# Mutating a helical minibinder against USE1

The starting design was an 88-residue minibinder that laid its second and fourth helices against a helical surface of the vesicle transport protein USE1 from Obtectomera.

Target sequence: MAVEGPERPKPLPVAKKSRMEMNVRLLLNKCELMAKQEPIDNNCRLEQYVETLTEMIAELKTSKDKPPKEQLAEYIKRASFLKGVVQTASLNTPSEKVCIIFP

Starting design: GEIEKELEEFKKELLRSDPKNMRRLIIIALNKFSPSKEGVRALLKLAKEIERELEKRKEKKLVLYVQILIDLVEEQLKIFEEEEEEEE

Computed backbone of the complex, before any changes:
Amino acid sequence: MAVEGPERPKPLPVAKKSRMEMNVRLLLNKCELMAKQEPIDNNCRLEQYVETLTEMIAELKTSKDKPPKEQLAEYIKRASFLKGVVQTASLNTPSEKVCIIFP
Amino acid sequence: GEIEKELEEFKKELLRSDPKNMRRLIIIALNKFSPSKEGVRALLKLAKEIERELEKRKEKKLVLYVQILIDLVEEQLKIFEEEEEEEE
């Protein structure tokens, strides 16, 4: 099953990502780590990270350096999952709900 | 130079921003200073200064936004280091 080996790497021009896209990827990784480690304890922190992530993806969608549709769809799917994690944590932890409403 | 001038303006805007404006500013800073390792290092230093100041002011929500900036800049430095090793 592991077909990793020295497979055909991506073409050179497509392999380089814009700085905006790299920032999206980095924030996705951070959010996913936070959700995995402490999904209920730091809902306020994760919520702010996910809100920032959403705005960055929106800017990437309108950028001249927009990634291919398949890649962009993956970013959107991962962000939607994180939004769901934040929303679910709010429902399951009433004392944590205040954090979501904070101005 | 230009980087120092831009960072000073950035610092002033961050220290007087509300949460929505701060989120917008950190995204702008990430995009503007990412092209060079020197710019990313300068931004990291400034962001940590701002984090300390906001903590003194007890601005918990703003600290969180600055921590997003710090997290991403630290990861960008790792990428610069890794890209140099790969290009060898």
């Amino acid at each position: 099953m592991a077909v990793e080996g020295p497979e055909r790497p991506k073409p050179l021009p497509v392999a380089k990502k814009s700085r905006m896209e790299m920032n999206v990827r980095l924030l996705l990784n951070k959010c996913e780590l936070m959700a995995k480690q402490e999904p209920i304890d730091n809902n306020c922190r994760l919520e702010q990270y996910v809100e920032t992530l959403t705005e960055m993806i929106a800017e990437l969608k309108t950028s001249k350096d927009k990634p291919p549709k398949e890649q962009l769809a993956e970013y959107i799917k991962r962000a939607s999952f994180l939004k769901g994690v934040v929303q679910t944590a709010s429902l399951n932890t009433p004392s944590e709900k205040v954090c979501i409403i904070f101005p | 130079g230009e980087i120092e001038k831009e960072l000073e303006e950035f610092k002033k805007e961050l220290l007087r921003s509300d949460p929505k404006n701060m989120r917008r500013l950190i995204i702008i800073a990430l995009n503007k200073f990412s092209p060079s390792k020197e710019g990313v290092r300068a931004l990291l230093k400034l962001a940590k200064e701002i984090e300390r100041e906001l903590e003194k002011r007890k601005e918990k929500k703003l600290v969180l936004y600055v921590q997003i900036l710090i997290d991403l800049v630290e990861e960008q430095l790792k990428i610069f280091e890794e890209e140099e090793e790969e290009e060898e």

From the binder's second helix, Arg23 formed salt bridges with target Glu51 and Glu55, and Ile27 rested on target Thr52, Glu55 and Met56. Along its fourth helix, Leu64 and Tyr65 met target Gln48, Ile68 lay against target Tyr49 and Thr52, and Leu72 covered target Leu26 and Leu27. Binder Gln67, Asp71 and Gln76 hydrogen-bonded to target Arg45, Tyr49 and Asn23, respectively.

All structures and binding outcomes here were computed, and none was measured. Each step was compared with the parent sequence, the best design up to that point.

## Step 1: L30I/I68V

L30I/I68V was expected to weaken binding, and the parent sequence was kept. In the binder's second helix, Leu30 had packed against target Asn23, which isoleucine scarcely reached. Binder Val68 retained target Tyr49 and Thr52 and added Leu27. The diminished contact at position 30 was a possible cause, but this step could not separate the mutations.

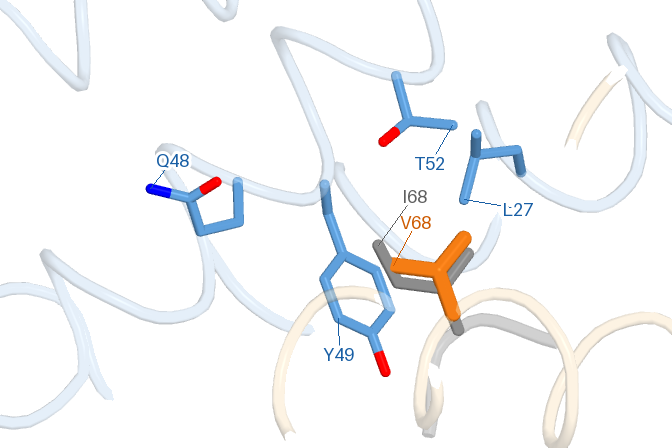
I68V beside target Leu27, Gln48, Tyr49 and Thr52, with the old side chain gray, the new one orange and target residues blue. These views use one predicted model apiece and draw its polar contacts as dashes; a bond that most other predictions lack is treated as absent in the text.

## Step 2: L72M

Given L72M, the variant was expected to roughly equal the parent sequence in binding. Methionine preserved the binder's contacts with target Leu26 and Leu27 and also reached Asn23. One flexible hydrophobic side chain apparently covered this patch as well as another, and Leu72 stayed.

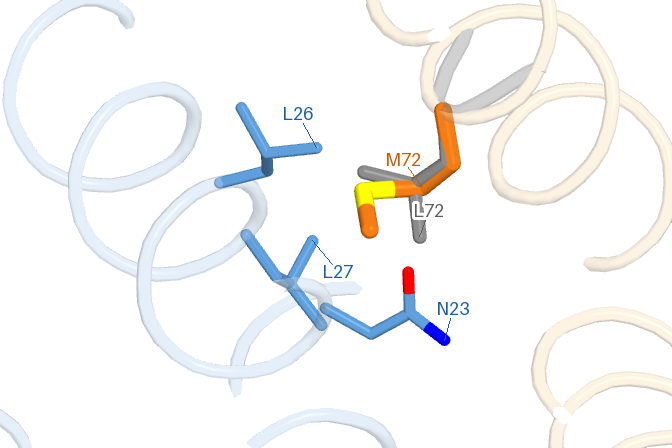
L72M near target Asn23, Leu26 and Leu27, with the old binder laid onto the new pose.

## Step 3: R23Y

Binding was evaluated for R23Y, which was predicted to hurt it. Binder Tyr23 lay against target Thr52 and Glu55 but formed neither of arginine's salt bridges, and binder Ile27 lost touch with Thr52. A rigid ring may have suited this polar patch less well than a flexible chain with a polar tip. The mutation was discarded.

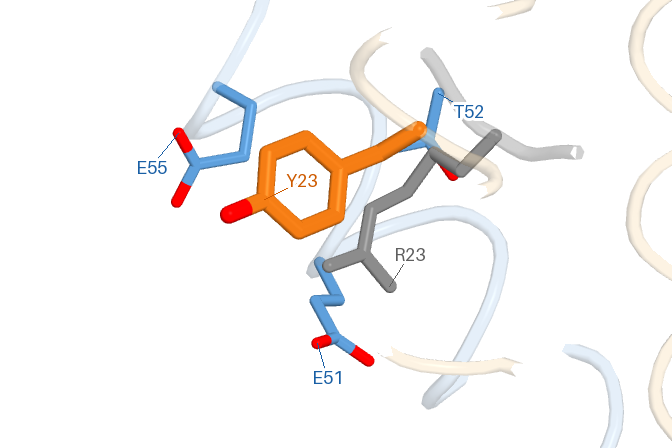
R23Y among target Glu51, Thr52 and Glu55.

## Step 4: Y65L

According to the prediction, Y65L made the binder better at holding the target, and it entered the parent sequence. Binder Tyr65 had packed against target Gln48, whereas leucine only grazed Gln48 and Thr52. Meanwhile, binder Arg23 gained hydrogen bonds to both of those residues and packed against target Glu55. Removing the ring may have let the arginine settle more closely, making the benefit an indirect one.

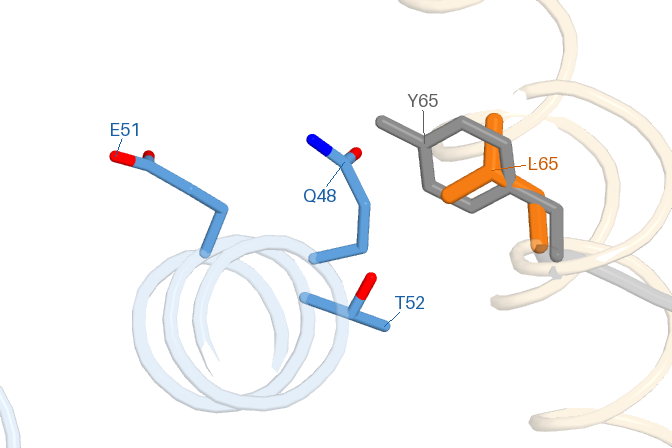
Y65L beside target Gln48, Glu51 and Thr52.

## Step 5: L65S/E83D

The L65S/E83D variant was thought to be less able to bind the target, and was not retained. Binder Ser65 still brushed target Gln48 but no longer Thr52, while binder position 83 made no lasting contact with either side chain. These small differences explained little. Serine and aspartate both favor helices less than the residues they replaced, so the fourth helix may have become less stable.

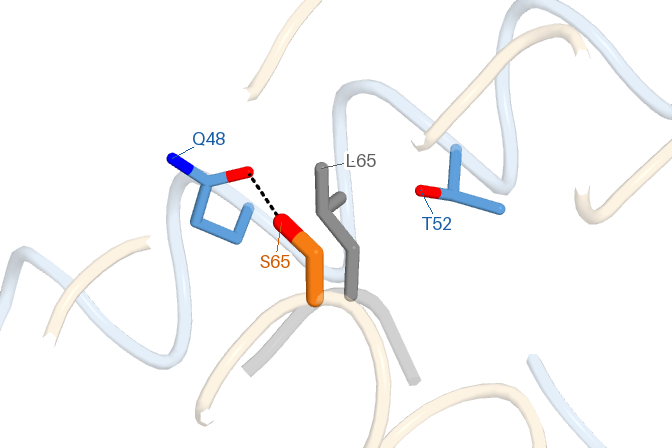
L65S near target Gln48 and Thr52.

## Step 6: I68S/L72Y

The I68S/L72Y variant was likely to bind far less avidly than the parent sequence, which remained in place. Binder Ile68 had covered target Gln48, Tyr49 and Thr52, and Leu72 had covered target Leu26, Leu27 and Met56. The variant could not be placed reliably, so its contacts were unknown. Shrinking one central hydrophobic residue to serine while enlarging the other plausibly spoiled the fit.

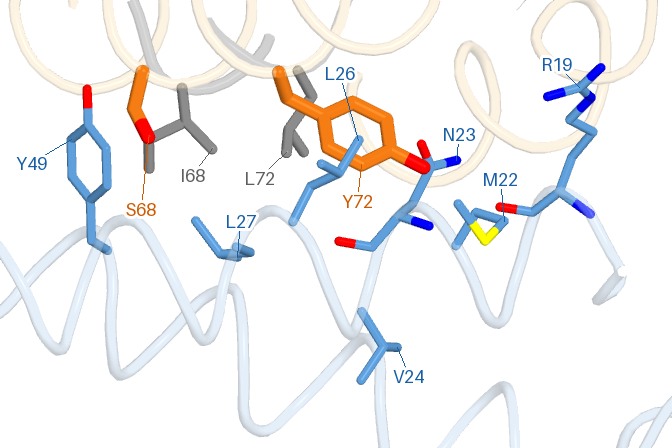
I68S/L72Y laid onto the earlier design's pose, with target Arg19, Met22, Asn23, Val24, Leu26, Leu27 and Tyr49.

## Step 7: S34T/Q76W

S34T/Q76W was expected to improve binding, and both mutations were carried forward. Binder Gln76 had hydrogen-bonded to target Arg19 and Asn23 and touched Leu26. Tryptophan kept a bond to Asn23 and spread across Arg19, Met22 and Leu26. Binder Leu30, through its backbone, and Asn31 also gained bonds to Asn23, although binder Phe80 left Arg19.

In the binder's loop, Thr34 was as marginal a contact as serine had been. The indole, which offers a broad nonpolar face and a hydrogen-bond donor, was therefore the likelier contributor, though it was not tested alone.

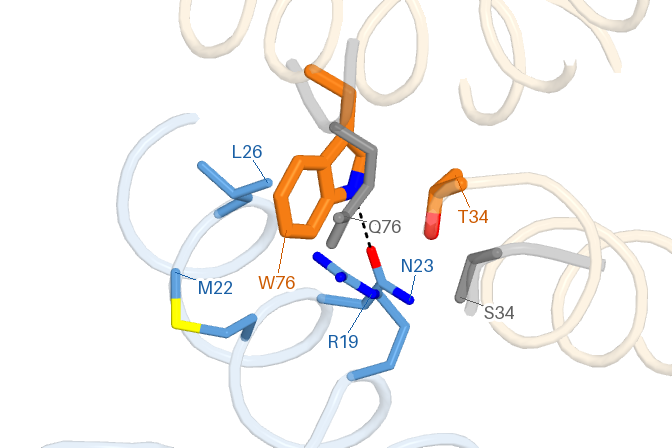
S34T/Q76W with target Arg19, Met22, Asn23 and Leu26.

## Step 8: L64I/Q67F

Given L64I/Q67F, the variant was expected to bind about as well as the parent sequence, and it was set aside. Binder Ile64 kept leucine's contacts with target Arg45, Gln48 and Ile101 and added Cys44. Binder Phe67 exchanged glutamine's hydrogen bond to Arg45 for packing, while the backbone hydrogen bond with target Tyr49 persisted. The gains and the loss may have balanced.

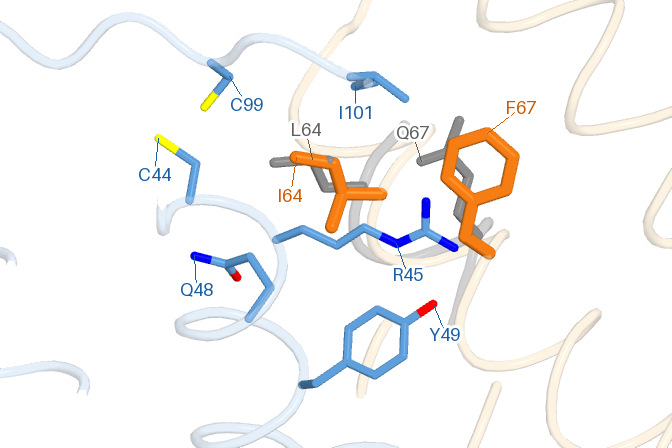
L64I/Q67F with target Cys44, Arg45, Gln48, Tyr49, Cys99 and Ile101.

## Step 9: I68V

Binding was evaluated for I68V alone, which was predicted neither to help nor to hurt, so Ile68 stayed. Binder Val68 again held target Tyr49 and Thr52 and picked up Leu27. This tolerance of a smaller aliphatic residue pointed to L30I as the liability in step 1, although the parent sequence had changed since then.

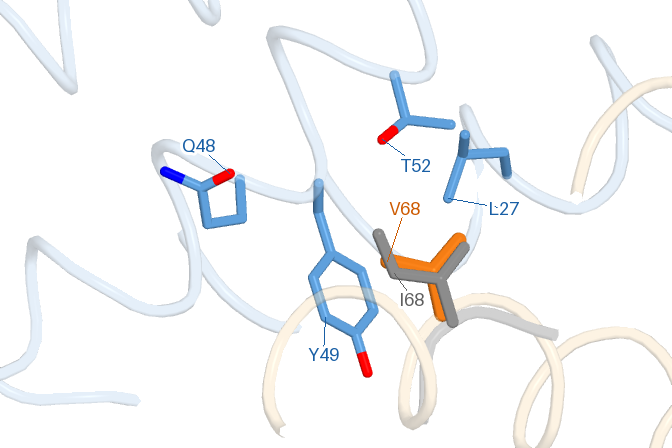
I68V against target Leu27, Gln48, Tyr49 and Thr52.

## Step 10: P35G/Q67W

According to the prediction, P35G/Q67W strengthened the binder's hold on the target, and the variant became the parent sequence. Binder Trp67 packed against target Arg45 in place of glutamine's hydrogen bond, the backbone bond with target Tyr49 survived, and binder Leu65 came to rest on target Gln48. In the loop, Gly35 only skimmed target Arg19, as proline had.

An indole offers arginine more surface than the phenyl ring of step 8, which might account for the difference. Glycine might also have relaxed the loop, so the credit remained with the pair.

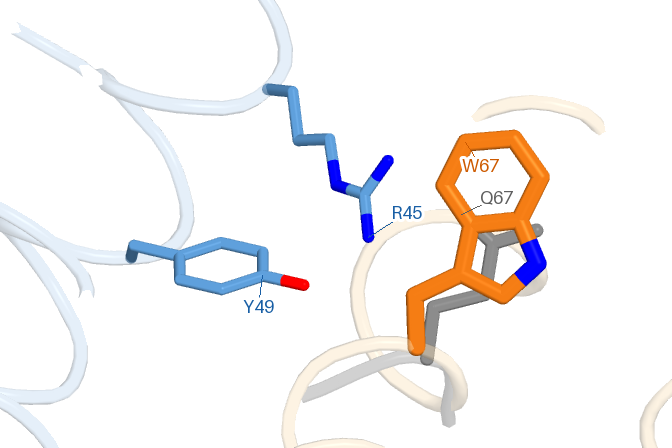
Q67W beside target Arg45 and Tyr49.

## Step 11: F33M/K60V

The F33M/K60V variant was thought to be about as able to bind as the parent sequence, and was not adopted. Binder position 33 had no stable contact before or after. Unlike lysine, binder Val60 packed against Ile101 and Phe102 in the target's C-terminal tail, as did binder Val63, while Leu65 lost target Gln48. Extra contact with the tail brought no evident net benefit.

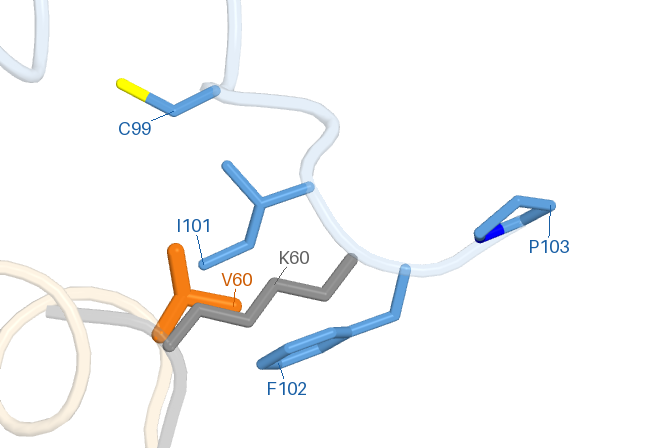
K60V near target Cys99, Ile101, Phe102 and Pro103.

## Step 12: F33M/I68K

The F33M/I68K variant was likely to bind much less avidly than the parent sequence, and was dropped. Binder Lys68 still lay on target Tyr49 and Thr52 and even hydrogen-bonded to Thr52. However, binder Arg23 lost its own bond to Thr52, Ile27 lost target Glu55, and Leu65 lost target Gln48. Since Met33 again stayed off the interface and had been tolerated in step 11, lysine was the probable cause. Burying a charge without an acidic partner usually costs more than a hydrogen bond repays.

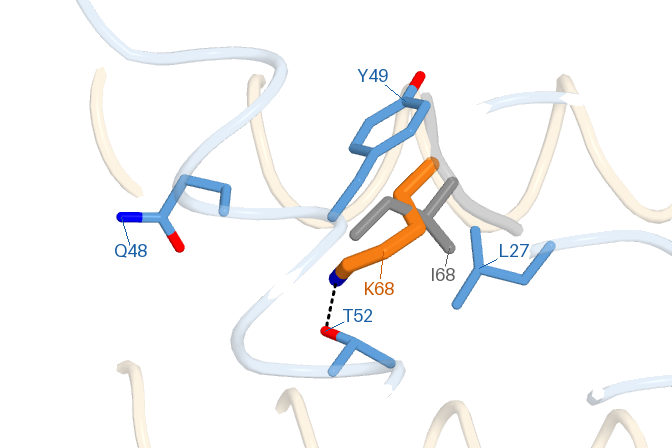
I68K among target Leu27, Gln48, Tyr49 and Thr52.

## Step 13: R23A/L72R

R23A/L72R was expected to weaken binding, leaving the parent sequence unchanged. Binder Ala23 gave up all of arginine's contacts with target Gln48, Glu51, Thr52 and Glu55. Binder Arg72 kept target Leu27 but left Leu26 for Lys30, a like charge. Binder Ile68 also lost Thr52, and Trp67 lost its backbone bond with target Tyr49 while gaining contacts with the tail. Either mutation could have been responsible.

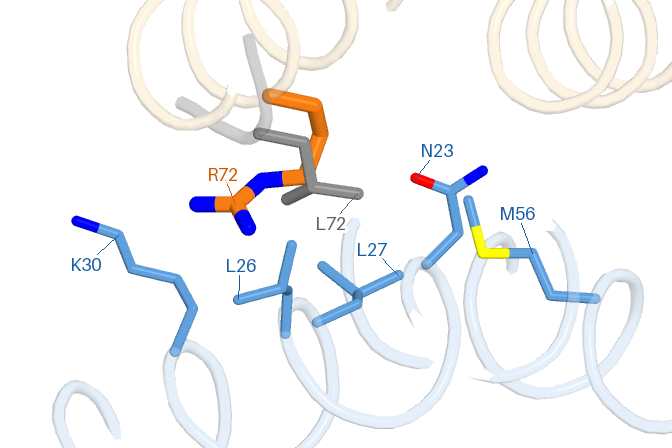
L72R with target Asn23, Leu26, Leu27, Lys30 and Met56.

## Step 14: R23Q

Given R23Q, the variant was expected to match the parent sequence in binding, and Arg23 was kept. Binder Gln23 retained only the packing and hydrogen bond with target Thr52. The salt bridge to target Glu55 thus seemed dispensable. A flexible polar side chain able to bond to Thr52, which neither tyrosine nor alanine had done, may have mattered more than charge.

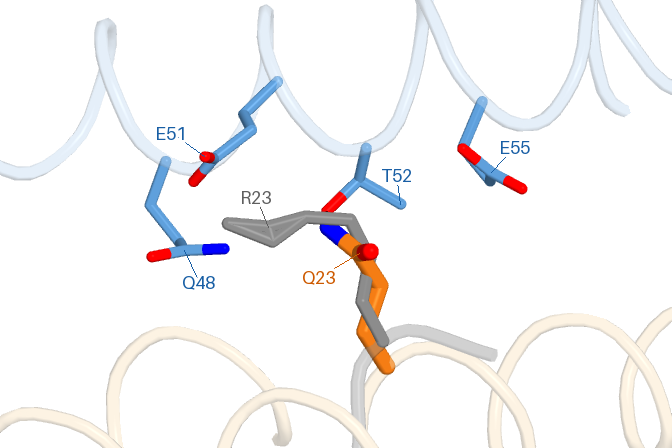
R23Q beside target Gln48, Glu51, Thr52 and Glu55.

## Step 15: L72Q

Binding was evaluated for L72Q, which made no clear predicted difference and was not carried forward. Binder Gln72 still packed against target Leu26 and Leu27 and added hydrogen bonds to the target backbone at Asn23 and Leu27. Binder Asp71 gained a salt bridge with target Lys30. These polar interactions may have offset the cost of burying an amide.

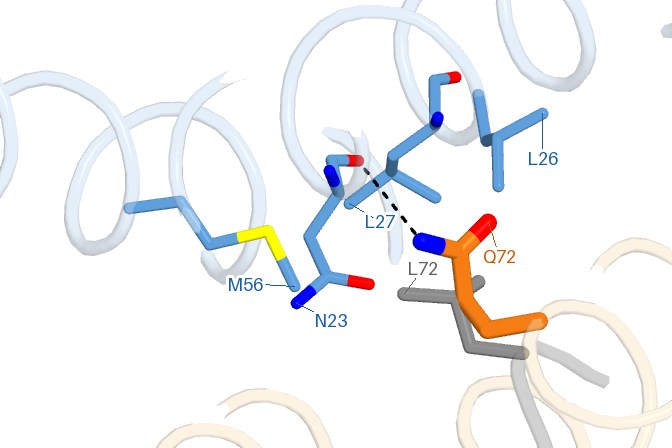
L72Q near target Asn23, Leu26, Leu27 and Met56.

## Step 16: I68L

According to the prediction, I68L left the binder no better or worse at holding the target, and Ile68 remained. Binder Leu68 kept target Tyr49 and Thr52, reached Leu27 and made a backbone hydrogen bond with Tyr49, while binder Leu65 lost target Gln48. As with valine, aliphatic character appeared more important than exact shape.

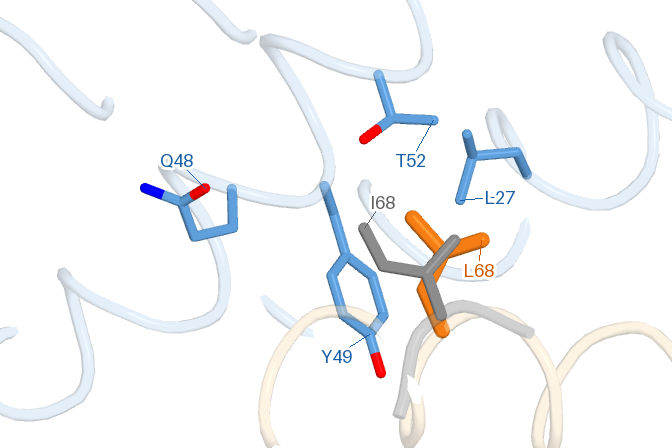
I68L against target Leu27, Gln48, Tyr49 and Thr52.

## The resulting design

The best design was that of step 10, carrying S34T/P35G/Y65L/Q67W/Q76W. It was predicted to bind far better than the starting design, with a confidently modelled interface.

Final design: GEIEKELEEFKKELLRSDPKNMRRLIIIALNKFTGSKEGVRALLKLAKEIERELEKRKEKKLVLLVWILIDLVEEWLKIFEEEEEEEE

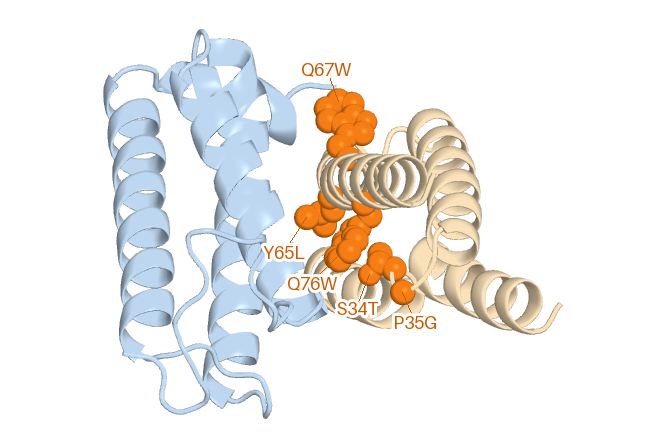
The whole final complex, with the target pale blue, the binder pale orange and side chains that differ from the start as orange spheres.

## What the predictions favored against USE1

At the center, the predictions favored an aliphatic residue at binder position 68, over target Tyr49 and Thr52, with isoleucine, valine and leucine all serving. Binder position 72, over target Leu26 and Leu27, accepted uncharged, medium-sized leucine, methionine or glutamine. On the flanks, the improved designs carried tryptophan at binder position 76, across target Arg19, Met22 and Leu26, and at 67, against target Arg45, although each arrived with a loop mutation. Binder position 23 suited arginine or glutamine bonded to target Thr52, and position 65 did better with leucine than tyrosine.

The clearest choices to avoid in the binder were lysine at 68 and tyrosine at 23. Serine at 65 or 68, tyrosine or arginine at 72, alanine at 23 and isoleucine at 30 were also suspect, though each was seen only alongside another mutation. Additional contacts, including those with the target's tail, did not by themselves ensure better predicted binding.